One proline stands out on this target: it lies in a helix and offers a nonpolar surface in a neighborhood crowded with lysines and glutamates. A binder here has to cover greasy patches and answer charges at the same time. The target was the LpdD-like chaperone-like domain-containing protein from Lactobacillus equicursoris, and the binder was a nanobody, a single antibody domain that makes contact mainly through three loops, CDR1, CDR2 and CDR3.

Target sequence: MGREIVKQFKVSMAGYTITAVVHRLNRDLVVLLYGGDLPHVGSVLCYDKASEEKTEVNYYSHDGRYHKDIIIARVFFEKIKHTLPGNLNLTAGVHIDGISQEQIKAAPVMTEKLAEQVTDWLKKEAGNFKDPQYTSHFK

Starting binder sequence: EVQLVESGGGVVQPGGSLRLSCVASRIPWSLLMLAWYRQTPGNQRDWLATIGLLGNINYADSVKGRFTVSRDNAKNTVYLQMNSLRPEDTALYYCRDKILEYWGQGTLVTVSS

Residue numbers run sequentially along each chain as shown, not by an antibody numbering scheme. Structures and outcomes alike were computed, not measured: a model built each interface, and its score gave the predicted effect on binding.

The proline is the target's Pro108. In the starting model, the binder's Leu31 in CDR1 and Leu53 in CDR2 rested against it, and Leu53 also covered the target's Val75 and Glu112. The backbones of Leu53 and Leu54 both hydrogen-bonded to Glu112. From CDR3, Ile99 covered the target's Ile71, Arg74 and Val75, Lys98 paired with Glu78, and Glu101 formed salt bridges with Lys54 and Arg74. Each trial below was compared with the incumbent, the best design up to that point.

Trial 1 combined two swaps, leucine 53 to asparagine in CDR2 and isoleucine 99 to leucine in CDR3. The pair was computed to be unfavorable, and the incumbent stayed. Leu53 had lain against the target's Val75, Pro108 and Glu112, and Ile99 against Ile71, Arg74 and Val75. The model could not place either new side chain reliably, so the new contacts are unknown. Polar asparagine is probably a poor match for Val75 and Pro108, but the trial cannot divide the blame between the swaps.

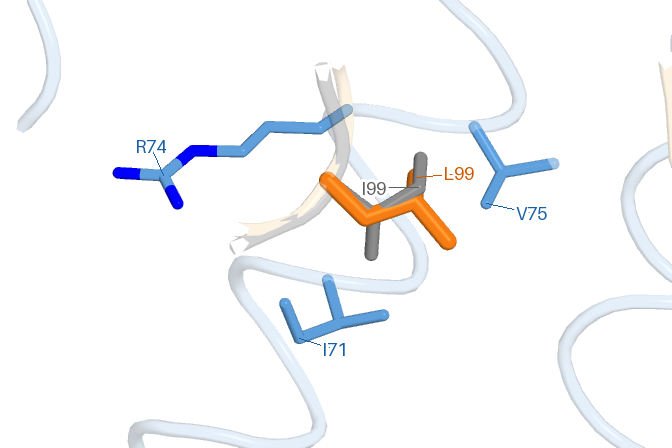
Isoleucine 99 to leucine beside the target's Ile71, Arg74 and Val75, with the old side chain gray, the new one orange and the target's residues blue. Only one of the repeated predictions is pictured each time, with dashes for its possible hydrogen bonds; the text follows the consensus of the predictions, so the two can differ.

Trial 2 made two swaps in CDR2, leucine 53 to glutamine and leucine 54 to methionine. This version ranked lower than the incumbent, which was kept. Leu54 had covered the target's Glu112 and Lys113, next to Leu53 with its nonpolar contacts. Neither replacement had a dependable position in the model. Glutamine's polar end may have suited the Val75 and Pro108 surface badly; the methionine's share is unknown.

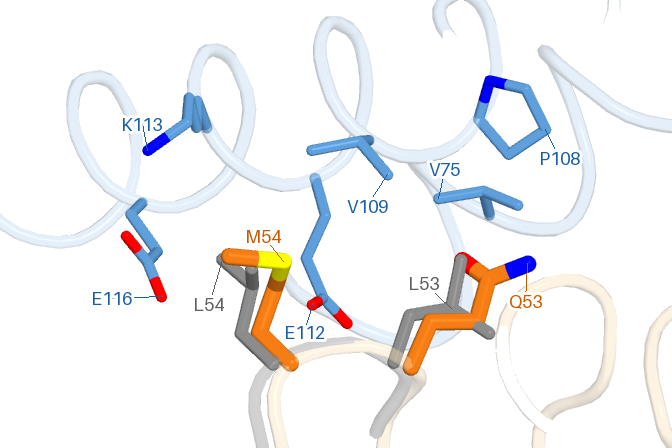
Leucine 53 to glutamine and leucine 54 to methionine, laid onto the earlier design's pose, with the target's Val75, Pro108, Val109, Glu112, Lys113 and Glu116.

Trial 3 was a single swap in CDR3, glutamic acid 101 to asparagine. It was predicted to be harmful, so the incumbent remained. Glu101 had formed salt bridges with the target's Lys54 and Arg74, although it also sat near Glu56, a like charge. The asparagine's placement was uncertain, but it carries no charge and could not have replaced those salt bridges, which is the likely reason for the drop.

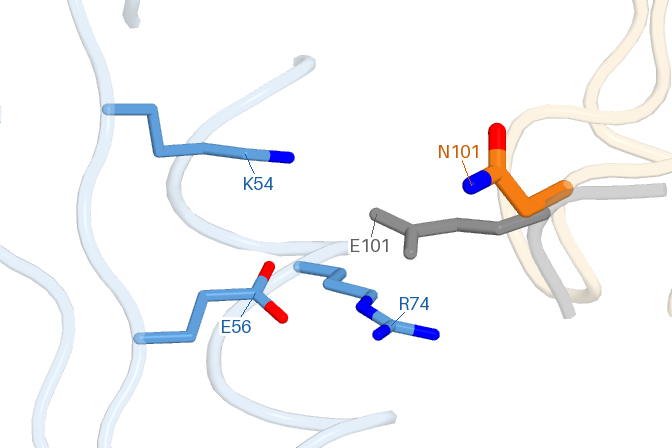
Glutamic acid 101 to asparagine near the target's Lys54, Glu56 and Arg74.

Trial 4 swapped leucine 100 to isoleucine, also in CDR3. The result was expected to be a weaker binder than the incumbent, which carried on unchanged. Leu100 had only brushed the target's Ile71 and Arg74, and the isoleucine was not placed with confidence. The two side chains are equally greasy and equal in size, so the contacts do not explain the loss.

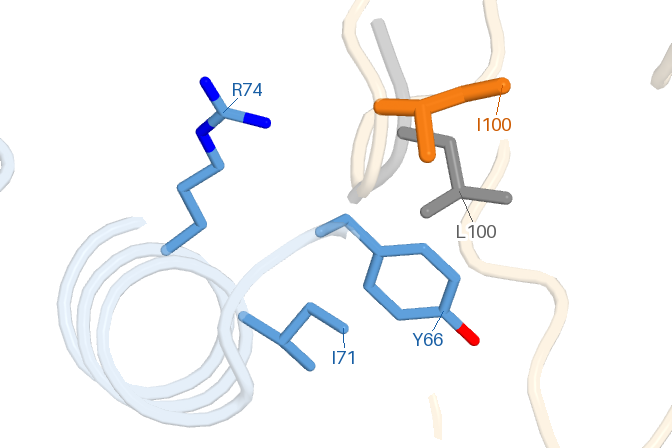
Leucine 100 to isoleucine, laid onto the earlier design's pose, with the target's Tyr66, Ile71 and Arg74.

Trial 5 paired serine 30 to asparagine in CDR1 with glycine 52 to serine in CDR2. The pair was computed to be favorable and became the new incumbent. Gly52 had hardly met the target's Glu112, whereas Ser52 hydrogen-bonded to it. Residue 30 moved from a light touch on Pro108 to a light touch on Lys105. Elsewhere, the binder's Trp29 gained Ile71, while Met33 lost Val75, Trp47 lost His82 and Leu53 lost its packing on Glu112. The new hydrogen bond plausibly helped, but the swaps were not tested apart.

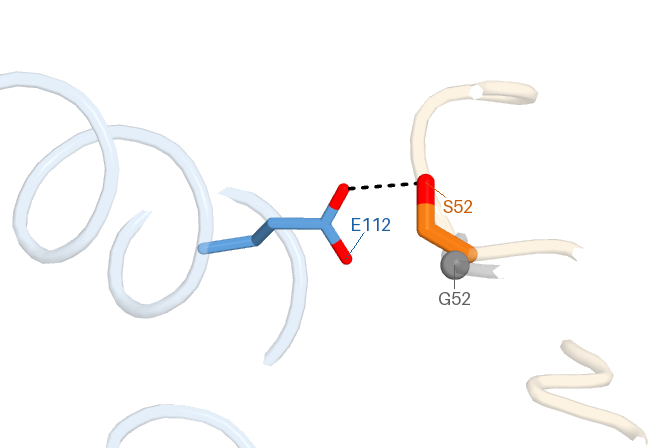
Glycine 52 to serine beside the target's Glu112.

Trial 6 changed leucine 31 to asparagine in CDR1 and serine 52 to asparagine in CDR2. It ranked lower, and the incumbent held its place. Leu31 had lightly touched the target's Pro108 and Val109; Asn31 had no lasting contact. Asn52 lay against Glu112 but without the hydrogen bond that Ser52 had made. Met33 regained Val75 and Trp47 regained His82, yet the design still fell. Losing that hydrogen bond may have counted, though the leucine's removal could have done so too.

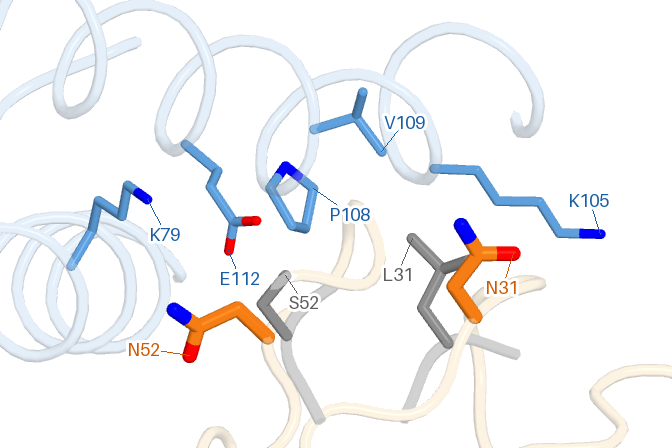
Serine 52 to asparagine and leucine 31 to asparagine, with the target's Lys79, Lys105, Pro108, Val109 and Glu112.

Trial 7 placed two acids in CDR1, tryptophan 29 to aspartic acid and leucine 31 to aspartic acid. The double swap was predicted to be harmful, and the incumbent was retained. Trp29 had spread over the target's Ile71, Ile104 and Pro108; Asp29 kept only Ile104. Asp31 lost the light touches that Leu31 had made on Pro108 and Val109. Small charged side chains probably cannot replace broad nonpolar cover here, although the trial does not show which swap cost more.

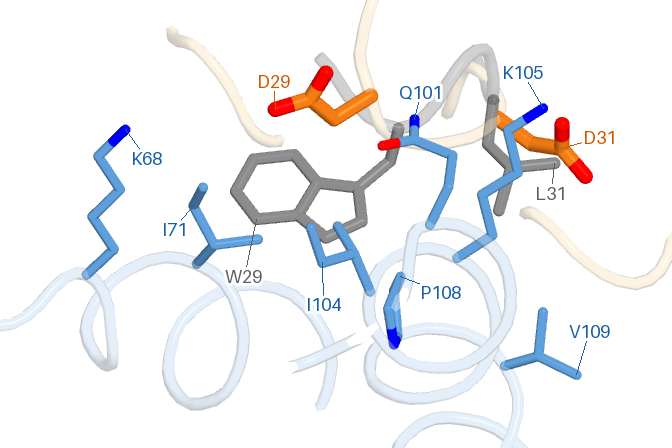
Tryptophan 29 to aspartic acid and leucine 31 to aspartic acid, with the target's Lys68, Ile71, Gln101, Ile104, Lys105, Pro108 and Val109.

Trial 8 swapped isoleucine 99 to valine in CDR3. The new design ranked higher and took over as the incumbent. Val99 kept every contact of the old residue: the target's Ile71, Arg74 and Val75, plus the backbone hydrogen bond to Arg74. Around it, Leu32 gained Pro108, Leu53 exchanged Val75 for Val109, and Asn56 moved its hydrogen bond from Glu116 to Lys79. A slightly smaller nonpolar side chain may simply have fitted better.

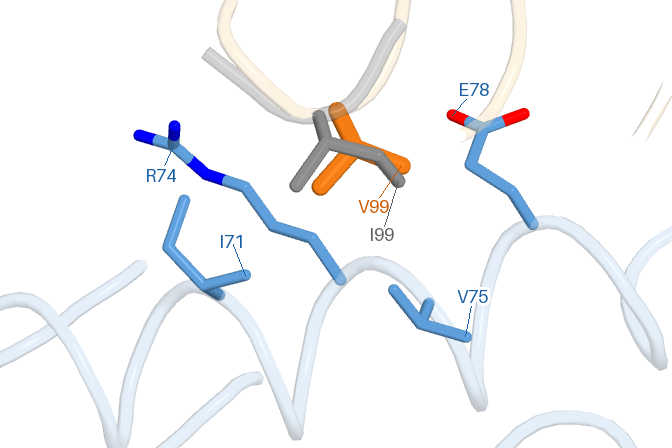
Isoleucine 99 to valine beside the target's Ile71, Arg74, Val75 and Glu78.

Trial 9 joined leucine 32 to arginine in CDR1 with valine 99 back to isoleucine in CDR3. It was expected to be a weaker binder, so the incumbent stayed. Leu32 had rested on the target's Pro108, but Arg32 found no stable partner. Ile99 kept the contacts of Val99 and added Glu78, while Leu53 regained Val75 and Glu112 but lost Val109. A long charged side chain is probably a poor substitute for leucine at the proline, and the return to isoleucine may also have hurt, as trial 8 would suggest.

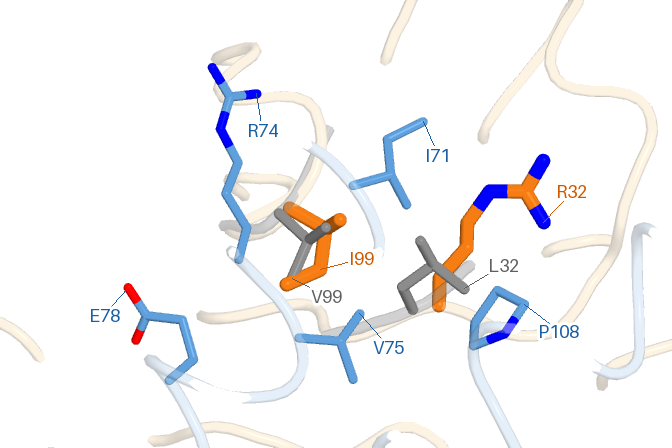
Valine 99 to isoleucine and leucine 32 to arginine, with the target's Ile71, Arg74, Val75, Glu78 and Pro108.

Trial 10 swapped leucine 100 to asparagine in CDR3. This was computed to be unfavorable, leaving the incumbent in place. Both side chains only grazed the target's Ile71 and Arg74. The larger shifts were elsewhere: Leu32 lost Pro108, Leu53 lost Val109 and Leu54 lost Lys113, while Leu31 gained Pro108 and Leu53 gained Val75. Polarity beside Ile71 may have hurt, but isoleucine had also failed at this position, so it cannot be the whole story.

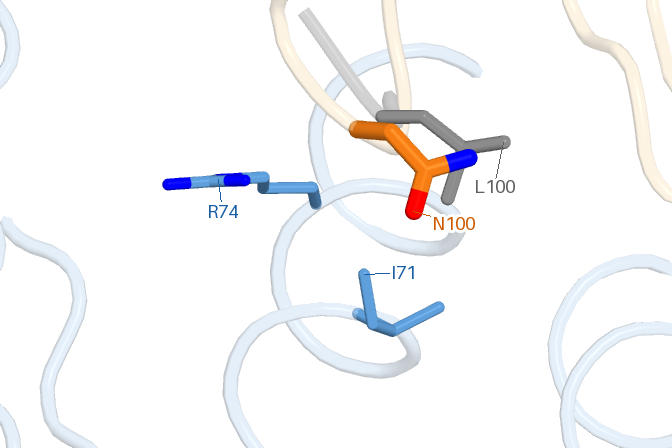
Leucine 100 to asparagine near the target's Ile71 and Arg74.

Trial 11 combined methionine 33 to phenylalanine in CDR1 with glutamic acid 101 to arginine in CDR3. The pair was predicted to be helpful and became the incumbent. Phe33 kept Met33's contact with the target's Glu78 and added Glu112. Arg101 reversed the charge pattern, forming a salt bridge with Glu56 while sitting near the like charges of Lys54 and Arg74. Because this patch holds both signs, either charge can find a partner, which may be why arginine was tolerated. The credit cannot be split.

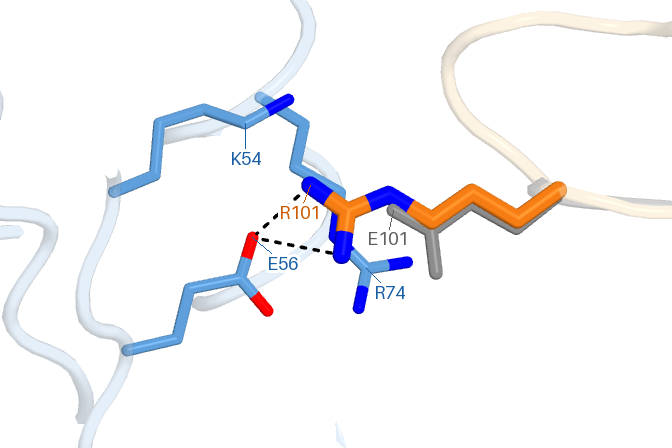
Glutamic acid 101 to arginine near the target's Lys54, Glu56 and Arg74.

Trial 12 swapped leucine 53 to isoleucine in CDR2. The change ranked higher, and the design carrying it became the incumbent. Ile53 kept the target's Pro108 and Val109, along with the backbone hydrogen bond to Glu112, and added Val75. That extra nonpolar contact is the likeliest source of the gain.

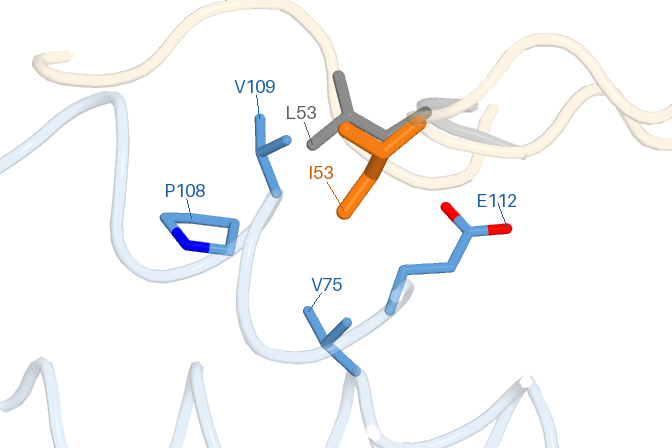
Leucine 53 to isoleucine beside the target's Val75, Pro108, Val109 and Glu112.

Trial 13 swapped asparagine 56 to serine in CDR2. It was predicted to be harmless, ranking about level with the incumbent, which was kept. Both residues hydrogen-bonded to the target's Lys79. Keeping that bond with a smaller polar side chain probably explains the near tie.

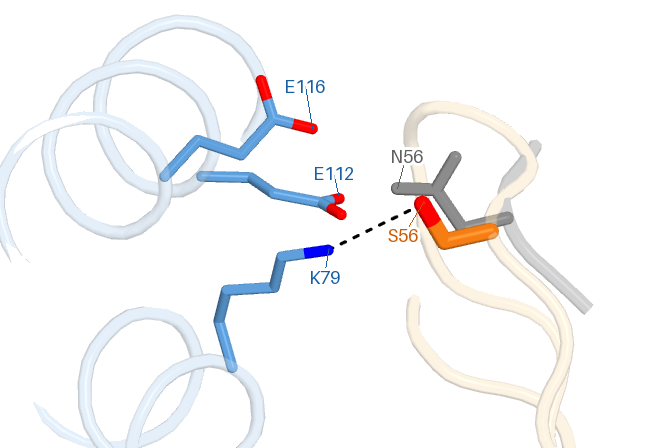
Asparagine 56 to serine near the target's Lys79, Glu112 and Glu116.

Trial 14 swapped leucine 54 to asparagine in CDR2. The result was expected to be a much weaker binder, and the incumbent stood. Asn54 kept the backbone hydrogen bond to the target's Glu112 and still lay against that residue, but it lost Lys113. Phe33 lost Lys79 and Glu112, and Leu32 lost Pro108; Trp29 gained Lys68 and Leu31 gained Pro108. Asparagine's shorter, polar side chain probably gave poorer cover than leucine.

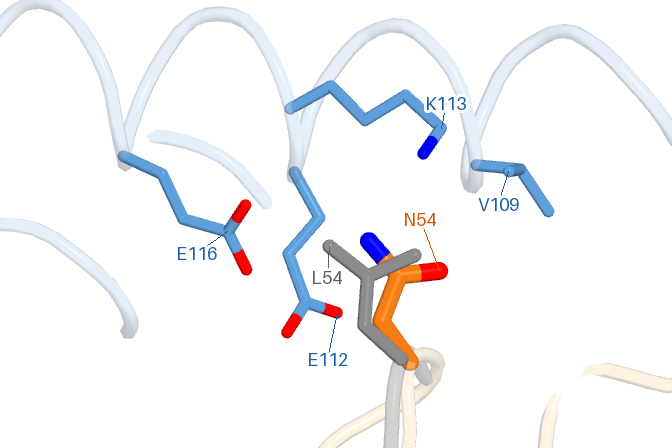
Leucine 54 to asparagine near the target's Val109, Glu112, Lys113 and Glu116.

Trial 15 swapped lysine 98 to glutamic acid in CDR3. It was computed to be neutral, about level with the incumbent, which was not replaced. Lys98 had formed a salt bridge with the target's Glu78 but sat near Lys81, a like charge. Glu98 still packed against Glu78 without the salt bridge. Relief from the clash with Lys81 may have offset that loss.

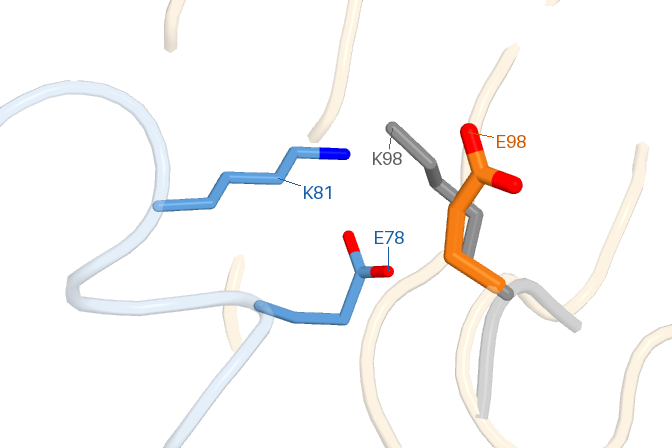
Lysine 98 to glutamic acid near the target's Glu78 and Lys81.

The overall best was therefore the design from trial 12, computed to rank far above the start. It carried Asn30, Phe33, Ser52, Ile53, Val99 and Arg101.

Final binder sequence: EVQLVESGGGVVQPGGSLRLSCVASRIPWNLLFLAWYRQTPGNQRDWLATISILGNINYADSVKGRFTVSRDNAKNTVYLQMNSLRPEDTALYYCRDKVLRYWGQGTLVTVSS

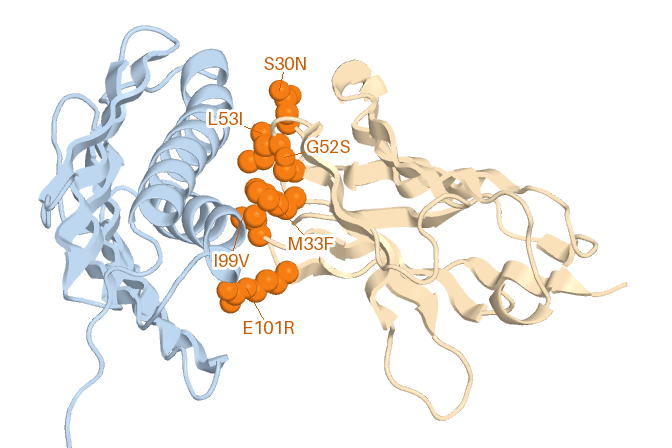
The whole final complex, with the target pale blue, the binder pale orange and the side chains that differ from the start shown as orange spheres.

The predictions favor a binder that covers the nonpolar ground around Ile71, Val75, Ile104, Pro108 and Val109 of the target. Position 53 favored isoleucine, and position 99 favored valine over isoleucine. Leucine was the best residue tried at 54, where asparagine was very costly, and at 100, where contacts explain little. Trp29, Leu31 and Leu32 are best kept nonpolar, though their polar or charged replacements were tested only in pairs. Serine at 52 looks useful for its hydrogen bond to Glu112, and phenylalanine at 33 looks promising, but neither was isolated. Position 101 seems to want a charge: glutamic acid and arginine both found partners, while asparagine ranked lower. Positions 56 and 98 were more forgiving, accepting serine and glutamic acid respectively with little predicted change. The main things to avoid are polar side chains on the greasy patches and an uncharged one at 101.